Q: A lone histidine sits among acidic, basic and nonpolar side chains on a helical face of the target, a TetR/AcrR family transcriptional regulator from Alphaproteobacteria. The binder is a nanobody, and both chains are numbered sequentially, with no antibody scheme.

The target sequence is: MNVHSTCMPPTIVPPQGQPKRGVETRMSIAPQHEPCTRERVVEAARQLFASRGFHQTAMSDLAETAGVSVGAIYRLFKGKAEIIQFIVESDSQLRISEIQTLADQVRSRSLPIRAALTQMMVLSLSEKNEALSFEILAEAHRNDAVACTITDMCRHFRGAFRCLAEAVNPQLTALQLDAAEELLLACAFGLGHRNLSAPRLGIADTTESAAQMIYAALNLQVSDPPTAGA

The starting nanobody is: QVQLQESGGGSVQPGGSLTLSCAASGYTFSRYGMGWFRQAPGKENEGVAAITSSGLITTYADSVKGRFTISRDNAKDTVYLRMNSLKPEDTAIYYCASGGVFDLRPPRAEYWGQGTQVTVSS

Here is the predicted structure of the unmutated complex.
């Protein structure tokens, strides 16, 4: 039932009050922490699905790489597709939360707009596993459960992008916010999957330039001021 | 037409248990994460629990963690909230929502149920 959020032991972590900011939860793993069975299975799946492909990876390959029994995997996941669904949901939840936090920071003025848009683009271009992403998207065309999971996550991404666009320009109309969702989703997806296109710009120049262009697009005047007294 | 219908509310004494159900129709239930929200008299709507479309990830408000369990059955298009060890402060109208948020923020959910009353009093 509750297979994910309780994986962590009760906070043995070192010290200090945990000022919950700036912590890179996905990459901050200390070498001394013991991953639970689920974490080991998911990490093996990220590696093997990316390097060998989804269909070429057997459950026994996952078990061997993860250092667990096949039975232990089946107690957590009904099959490889559920492992993909879990990866999609958990990775998306983290990214969506980061985007929502950026929107909050713009709204509260604790982060300049340009910096927030740049950081959103950095999240989109963060080197994660592009090969894994393509394997997951290909499987979605052949597996309705995976497609359903992606559709649900995209709905939440659209909501987060809409919140950020609204924070950047509170004068946007509902129609303009609909368009902003499409623009931001397209930019995040396209830039996040660009490595095979032999891009000319490095990450820093790309994120800064894209942020500047997005800022301009969000501040375009869509309608003329009404004629005075019209 | 999309409908979310809650059931299972009622009155119980402190320490009692209830299970809420929310039956969904008119859309592809398995493509939506689901959430439970509640509103006590004179208070703002607050998130209680959320579950992803696959059912693989759940999130709980700190005030209910360890006492409440959200689950879903995609074959029956139904989401559940099992509530144990109920306290008077759990008294509220409970709403089922489609598209619930992972951090339990008030969601941009497309659909909301009508609500079901839960009353915990001696």
């Amino acid at each position: 039932m509750n297979v994910h959020s309780t994986c962590m032991p009760p906070t043995i972590v070192p010290p200090q009050g945990q000022p919950k900011r700036g912590v890179e939860t996905r990459m901050s793993i200390a070498p001394q922490h013991e991953p639970c069975t689920r974490e080991r299975v998911v990490e093996a799946a990220r590696q093997l699905f990316a390097s060998r492909g989804f269909h070429q990876t057997a459950m026994s390959d996952l078990a061997e790489t993860a250092g667990v029994s096949v039975g232990a995997i089946y107690r957590l996941f009904k099959g490889k597709a559920e492992i993909i669904q879990f990866i999609v949901e958990s990775d998306s939840q983290l990214r969506i939360s980061e985007i929502q936090t950026l929107a909050d920071q713009v709204r509260s003025r604790s982060l300049p707009i340009r910096a927030a848009l740049t950081q959103m683009m950095v999240l989109s271009l963060s080197e994660k596993n592009e090969a894994l992403s393509f394997e997951i998207l290909a499987e979605a065309h052949r597996n309705d459960a995976v497609a359903c999971t992606i559709t649900d996550m995209c709905r939440h991404f659209r909501g987060a992008f809409r919140c950020l666009a609204e924070a950047v320009n509170p004068q946007l109309t509902a129609l303009q916010l609909d368009a902003a969702e499409e623009l931001l989703l397209a930019c995040a997806f396209g830039l996040g999957h660009r490595n095979l296109s032999a891009p000319r710009l490095g990450i820093a120049d790309t994120t800064e330039s894209a942020a500047q262009m997005i800022y301009a697009a969000l501040n375009l005047q869509v309608s003329d001021p009404p004629t005075a007294g019209a | 037409q999309v409908q979310l219908q809650e059931s299972g509310g009622g009155s119980v004494q402190p320490g009692g248990s209830l299970t809420l159900s929310c039956a969904a129709s008119g859309y592809t239930f398995s493509r939506y994460g689901m959430g439970w929200f509640r509103q006590a008299p004179g208070k703002e709507n607050e998130g209680v629990a959320a579950i992803t479309s696959s059912g693989l990830i759940t999130t709980y408000a700190d005030s209910v963690k360890g006492r409440f369990t959200i689950s879903r059955d995609n074959a029956k298009d139904t989401v559940y909230l099992r509530m144990n060890s109920l306290k008077p402060e759990d008294t509220a109208i409970y709403y089922c929502a489609s598209g619930g948020v992972f951090d339990l923020r008030p969601p941009r959910a497309e659909y909301w149920g009508q609500g079901t009353q839960v009353t915990v009093s001696s």

What do the comparisons rest on?

A: Every structure and outcome here is a computed prediction, not a laboratory measurement. Each variant is compared with the reference, meaning the best design so far.

Q: The binder's Gly33, in CDR1, hydrogen-bonds through its backbone to the target's Asp152. Is the predicted effect of Gly33 to Ser on affinity enhancing, neutral or detrimental?

A: Enhancing. Ser33 keeps that bond and adds one to the target's His156, with some shift in the pose. A small hydroxyl probably suits this polar spot, offering a bonding group with little bulk. This variant becomes the reference.

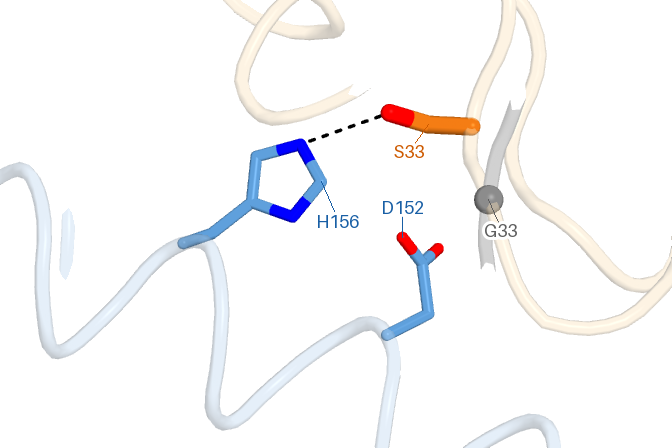
Gly33 to Ser beside the target's Asp152 and His156, with the old residue in gray, the new in orange and target residues in blue. Throughout, dashed lines are the polar contacts of just the one model drawn; the text goes by what most predictions agree on, which may be fewer bonds.

Q: In CDR2, Ser53 rests against the target's Asp152 and hydrogen-bonds to it through both backbone and side chain. Is the binder predicted to improve with Ser53 to Glu?

A: It appears not; binding worsens. Glu53 reaches the target's Cys148 and Thr149, but loses the bonds to Asp152 and brings a negative charge near the target's Glu89. The binder's Arg31 also loses its salt bridge to the target's Asp144. Lost bonds and repulsion plausibly both contribute.

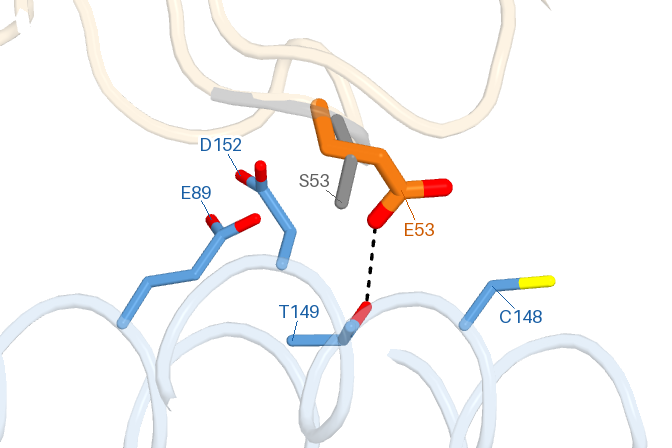
Ser53 to Glu, with the target's Glu89, Cys148, Thr149 and Asp152.

Q: Ala109, in CDR3, has no consistent contact with the target. Does Ala109 to Leu do anything to predicted binding?

A: Not really, it's neutral. Leu109 lies against the target's Arg155, and the binder's Arg108 gains a salt bridge to the target's Glu166. The added contacts bring no clear benefit, so alanine stays.

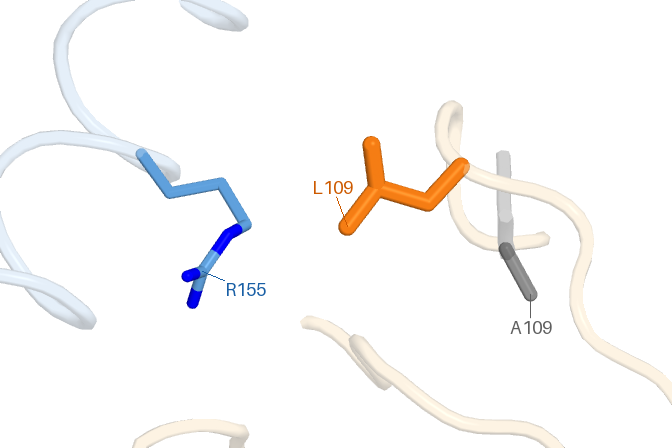
Ala109 to Leu near the target's Arg155, with the old binder laid onto the new pose.

Q: Ser54, in CDR2, touches the target's Gln85 and hydrogen-bonds to its Glu89 through backbone and side chain. In your view, does Ser54 to Arg push predicted affinity up or down?

A: Down, sharply. The variant has no reliably placed complex, so its contacts can't be read. Arginine might seem a natural partner for glutamate, but it is probably too long to reproduce serine's close bonding.

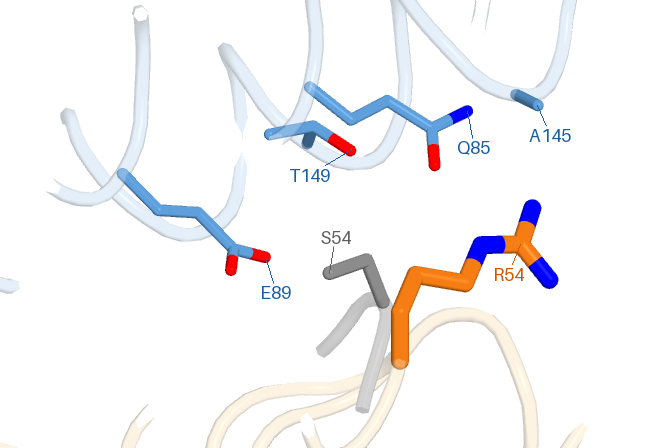
Ser54 to Arg, with the target's Gln85, Glu89, Ala145 and Thr149.

Q: Leu56, also in CDR2, sits against the target's Glu82, Gln85 and Phe86. How would you classify the computed effect of Leu56 to Phe?

A: Strongly detrimental. Phe56 keeps those neighbors and adds the target's Phe77, but the pose moves. The binder's Phe102 leaves the target's Met153, and its Arg108 approaches the like-charged Arg162 of the target. The rigid ring may fit only at a cost elsewhere.

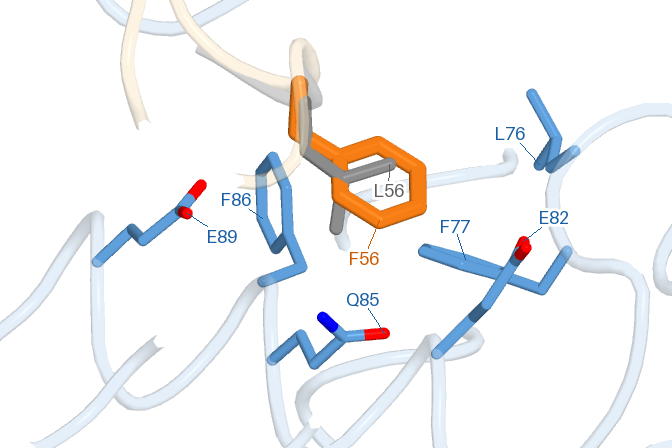
Leu56 to Phe among the target's Leu76, Phe77, Glu82, Gln85, Phe86 and Glu89.

Q: Thr52, in CDR2, touches and hydrogen-bonds to the target's Glu89. Is the binder expected to improve with Thr52 to Asp?

A: It appears not; binding worsens greatly, and no dependable pose emerges. The likely cause is that a hydroxyl able to donate a hydrogen bond to Glu89 gives way to a carboxylate that repels it.

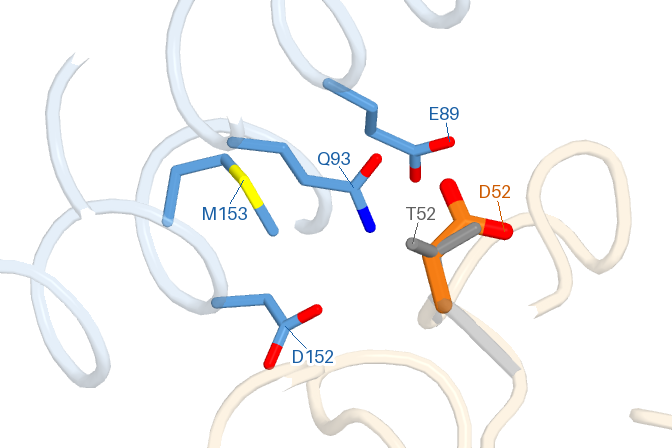
Thr52 to Asp laid onto the earlier pose, with the target's Glu89, Gln93, Asp152 and Met153.

Q: Arg31, in CDR1, forms a salt bridge with the target's Asp144, touches Cys148, hydrogen-bonds to Thr151 and bonds through its backbone to Arg155. Does Arg31 to Gly change modelled binding at all?

A: Not really. Gly31 retains only the backbone bond to Arg155. The side chain's contacts seem to be worth little overall, perhaps because water competes for such polar partners. The reference keeps its arginine.

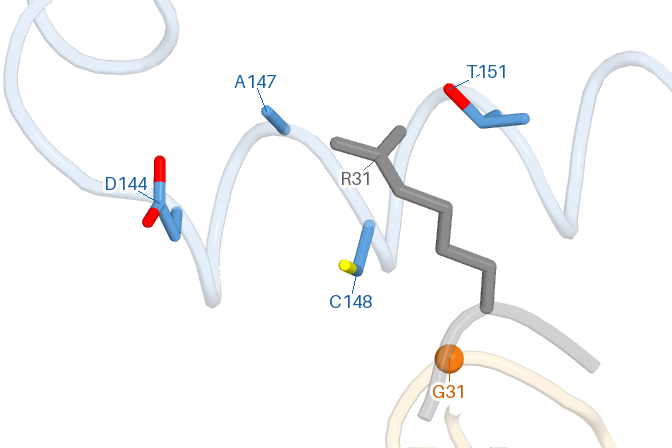
Arg31 to Gly, with the target's Asp144, Ala147, Cys148 and Thr151.

Q: Glu110, in CDR3, makes a salt bridge with the target's Arg155. Which way do you expect Glu110 to Asp to move affinity?

A: Neither direction, the prediction suggests. Asp110 makes the same salt bridge, so the pairing apparently tolerates a shorter acid. Glutamate stays.

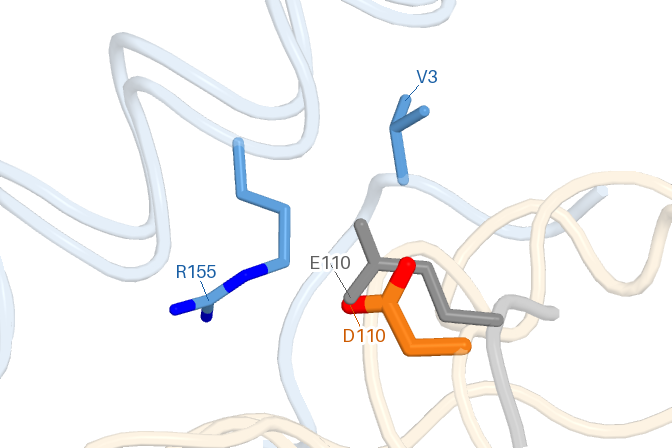
Glu110 to Asp, with the target's Val3 and Arg155.

Q: Thr58, in CDR2, makes no lasting contact with the target. Is Thr58 to Ile predicted to be enhancing, neutral or detrimental?

A: Detrimental. The pose shifts, but Ile58 has no lasting contact either, so the contacts don't explain the loss.

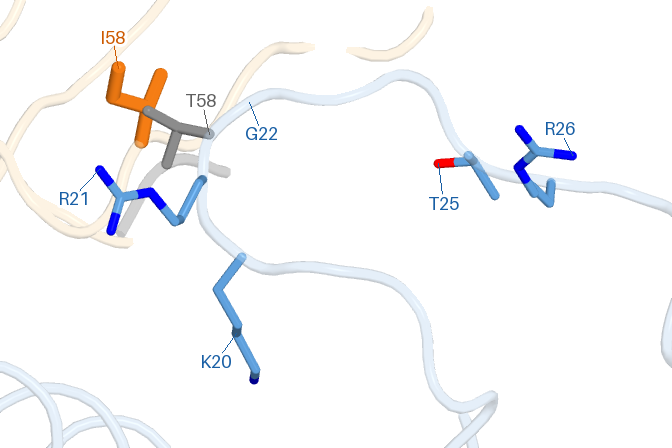
Thr58 to Ile, with the target's Lys20, Arg21, Gly22, Thr25 and Arg26.

Q: The binder's Ser33 hydrogen-bonds to the target's His156 and, through its backbone, to Asp152. Does the prediction improve with Ser33 to Tyr?

A: It appears not; binding is much worse. Tyr33 leans on His156 but makes neither bond. The binder's Ser53 no longer nestles against Asp152, and its Phe102 loses the target's Ile96 and Met153. Tyrosine offers a hydroxyl too, but its ring probably takes up more room than this spot allows.

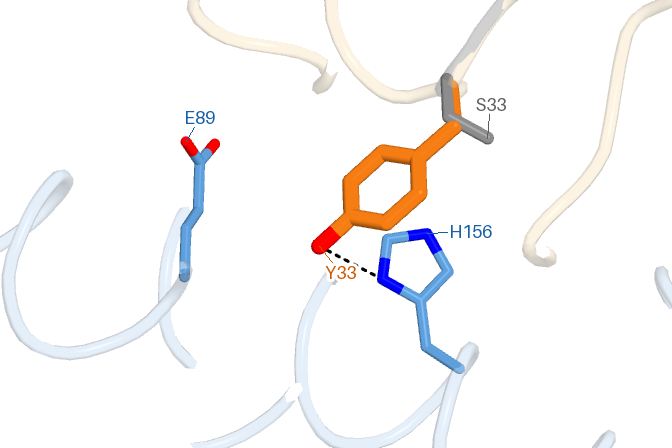
Ser33 to Tyr with the target's Glu89 and His156, the old binder laid onto the new pose.

Q: Does Ser54 to Gln do anything to computed binding, given the serine's contact with the target's Gln85 and its bonds to Glu89?

A: Yes, it weakens it greatly. Gln54 only grazes the target's Gln85, Glu89, Ala145, Cys148 and Thr149, and the bonds to Glu89 are gone. Since neutral glutamine and charged arginine both fare badly, excess length is the likelier shared problem.

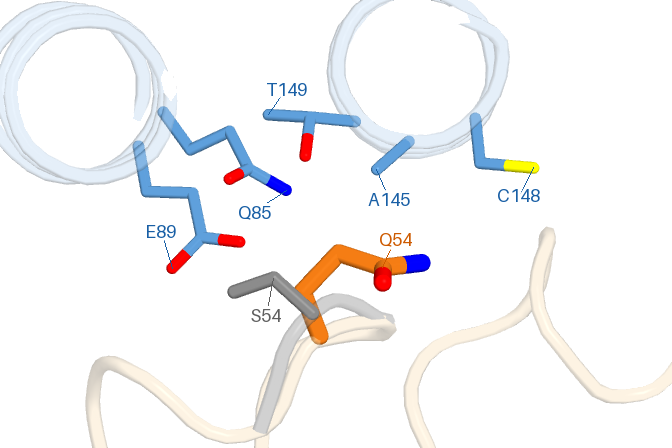
Ser54 to Gln, with the target's Gln85, Glu89, Ala145, Cys148 and Thr149.

Q: The binder's Gly100, in CDR3, just brushes the target's Arg155 and His156. What is your opinion of Gly100 to Ser: does predicted affinity go up or down?

A: Up. Ser100 settles against both residues as the pose adjusts. It probably fills a small gap, and may also steady the loop, since serine is less flexible than glycine. This variant, which also carries Ser33, becomes the reference.

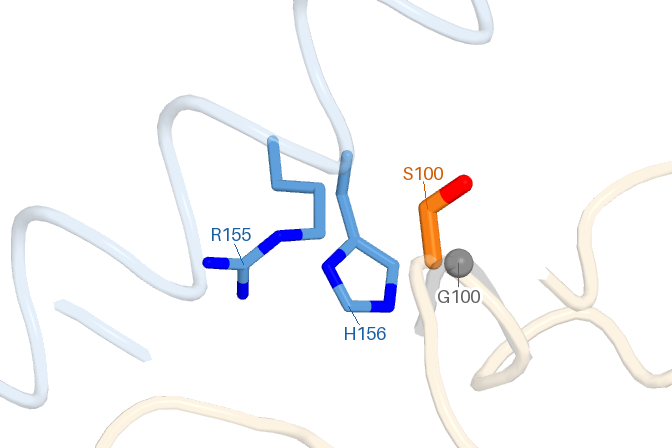
Gly100 to Ser beside the target's Arg155 and His156.

Q: Ser53 still lies against the target's Asp152, with its backbone and side-chain bonds. How would you classify the modelled effect of Ser53 to Tyr?

A: Strongly detrimental. Tyr53 spreads over the target's Ala145, Cys148, Thr149 and Asp152 and keeps the backbone bond, but the side-chain bond is lost. The binder's Arg108 also comes away from the target's Gly159. The extra surface seems not to make up for the lost bond and altered pose.

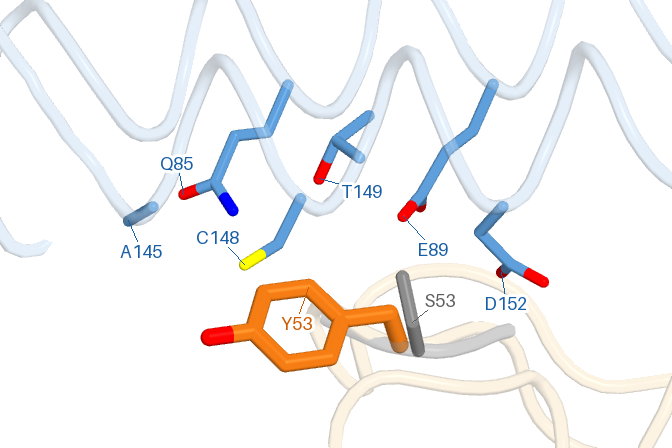
Ser53 to Tyr, with the target's Gln85, Glu89, Ala145, Cys148, Thr149 and Asp152.

Q: Starting from that same serine, bonded to the target's Asp152, is the binder predicted to improve with Ser53 to Ile?

A: It appears not; binding worsens. Ile53 touches the target's Cys148 and Asp152 without hydrogen-bonding to either, and the binder's Ser100 loses contact with the target's Arg155. Acidic, aromatic and aliphatic replacements all give up serine's side-chain bond to Asp152, which suggests that a compact donor matters here.

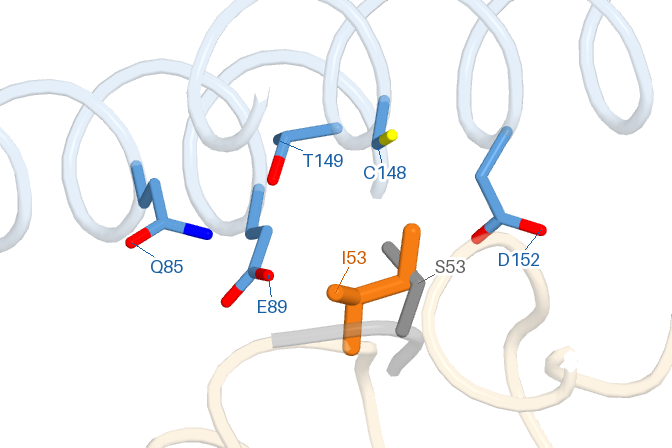
Ser53 to Ile, with the target's Gln85, Glu89, Cys148, Thr149 and Asp152.

Q: Tyr32, in CDR1, rests against the target's Arg155. Does Tyr32 to Glu affect expected binding at all?

A: Yes, it weakens it. Glu32 still touches Arg155 but forms no salt bridge, and the binder's Phe102 loses its packing against the target's His156. A broad ring may support the arginine better than an acid that doesn't pair with it.

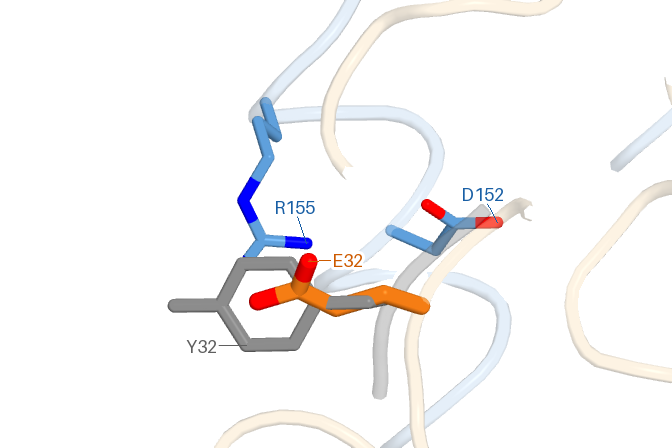
Tyr32 to Glu, with the target's Asp152 and Arg155.

Q: Which design comes out best overall?

A: The one carrying Gly33 to Ser and Gly100 to Ser. It is predicted to bind far better than the start, with a confidently modelled interface. In this complex Ser33's side chain bonds to the target's Asp152 rather than His156, which instead bonds to the backbone of the binder's Val101 and Phe102.

Its sequence is: QVQLQESGGGSVQPGGSLTLSCAASGYTFSRYSMGWFRQAPGKENEGVAAITSSGLITTYADSVKGRFTISRDNAKDTVYLRMNSLKPEDTAIYYCASGSVFDLRPPRAEYWGQGTQVTVSS

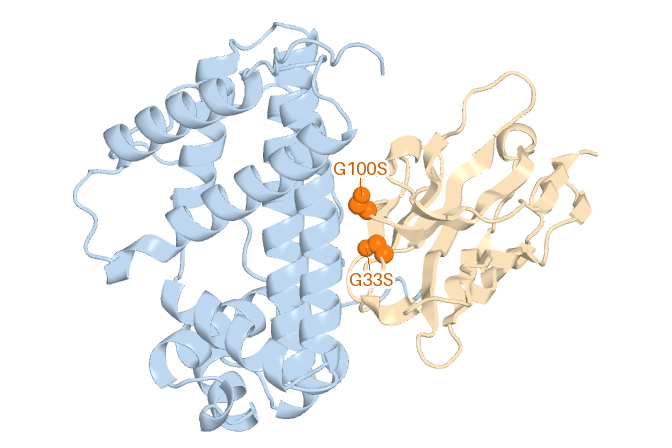
The whole final complex, with the target pale blue, the binder pale orange and the side chains that differ from the start as orange spheres.

Q: What does this target want from a binder?

A: The predictions favor small hydroxyl side chains facing its acids: Thr52 and Ser54 at the target's Glu89, and Ser33 and Ser53 at its Asp152. They also favor serine over glycine at binder position 100, against the target's Arg155 and His156, a ring at 32 against Arg155, and leucine over phenylalanine at 56, beside the target's Phe86. The binder's Ile57 and Phe102 add nonpolar contact, though neither is varied here. Binder positions 31, 109 and 110 tolerate the mutations tried, while threonine is preferred to isoleucine at 58 for no evident reason.

The predictions disfavor acids at binder positions 32, 52 and 53, and long or bulky side chains at 33, 53 and 54, even when those touch more of the target.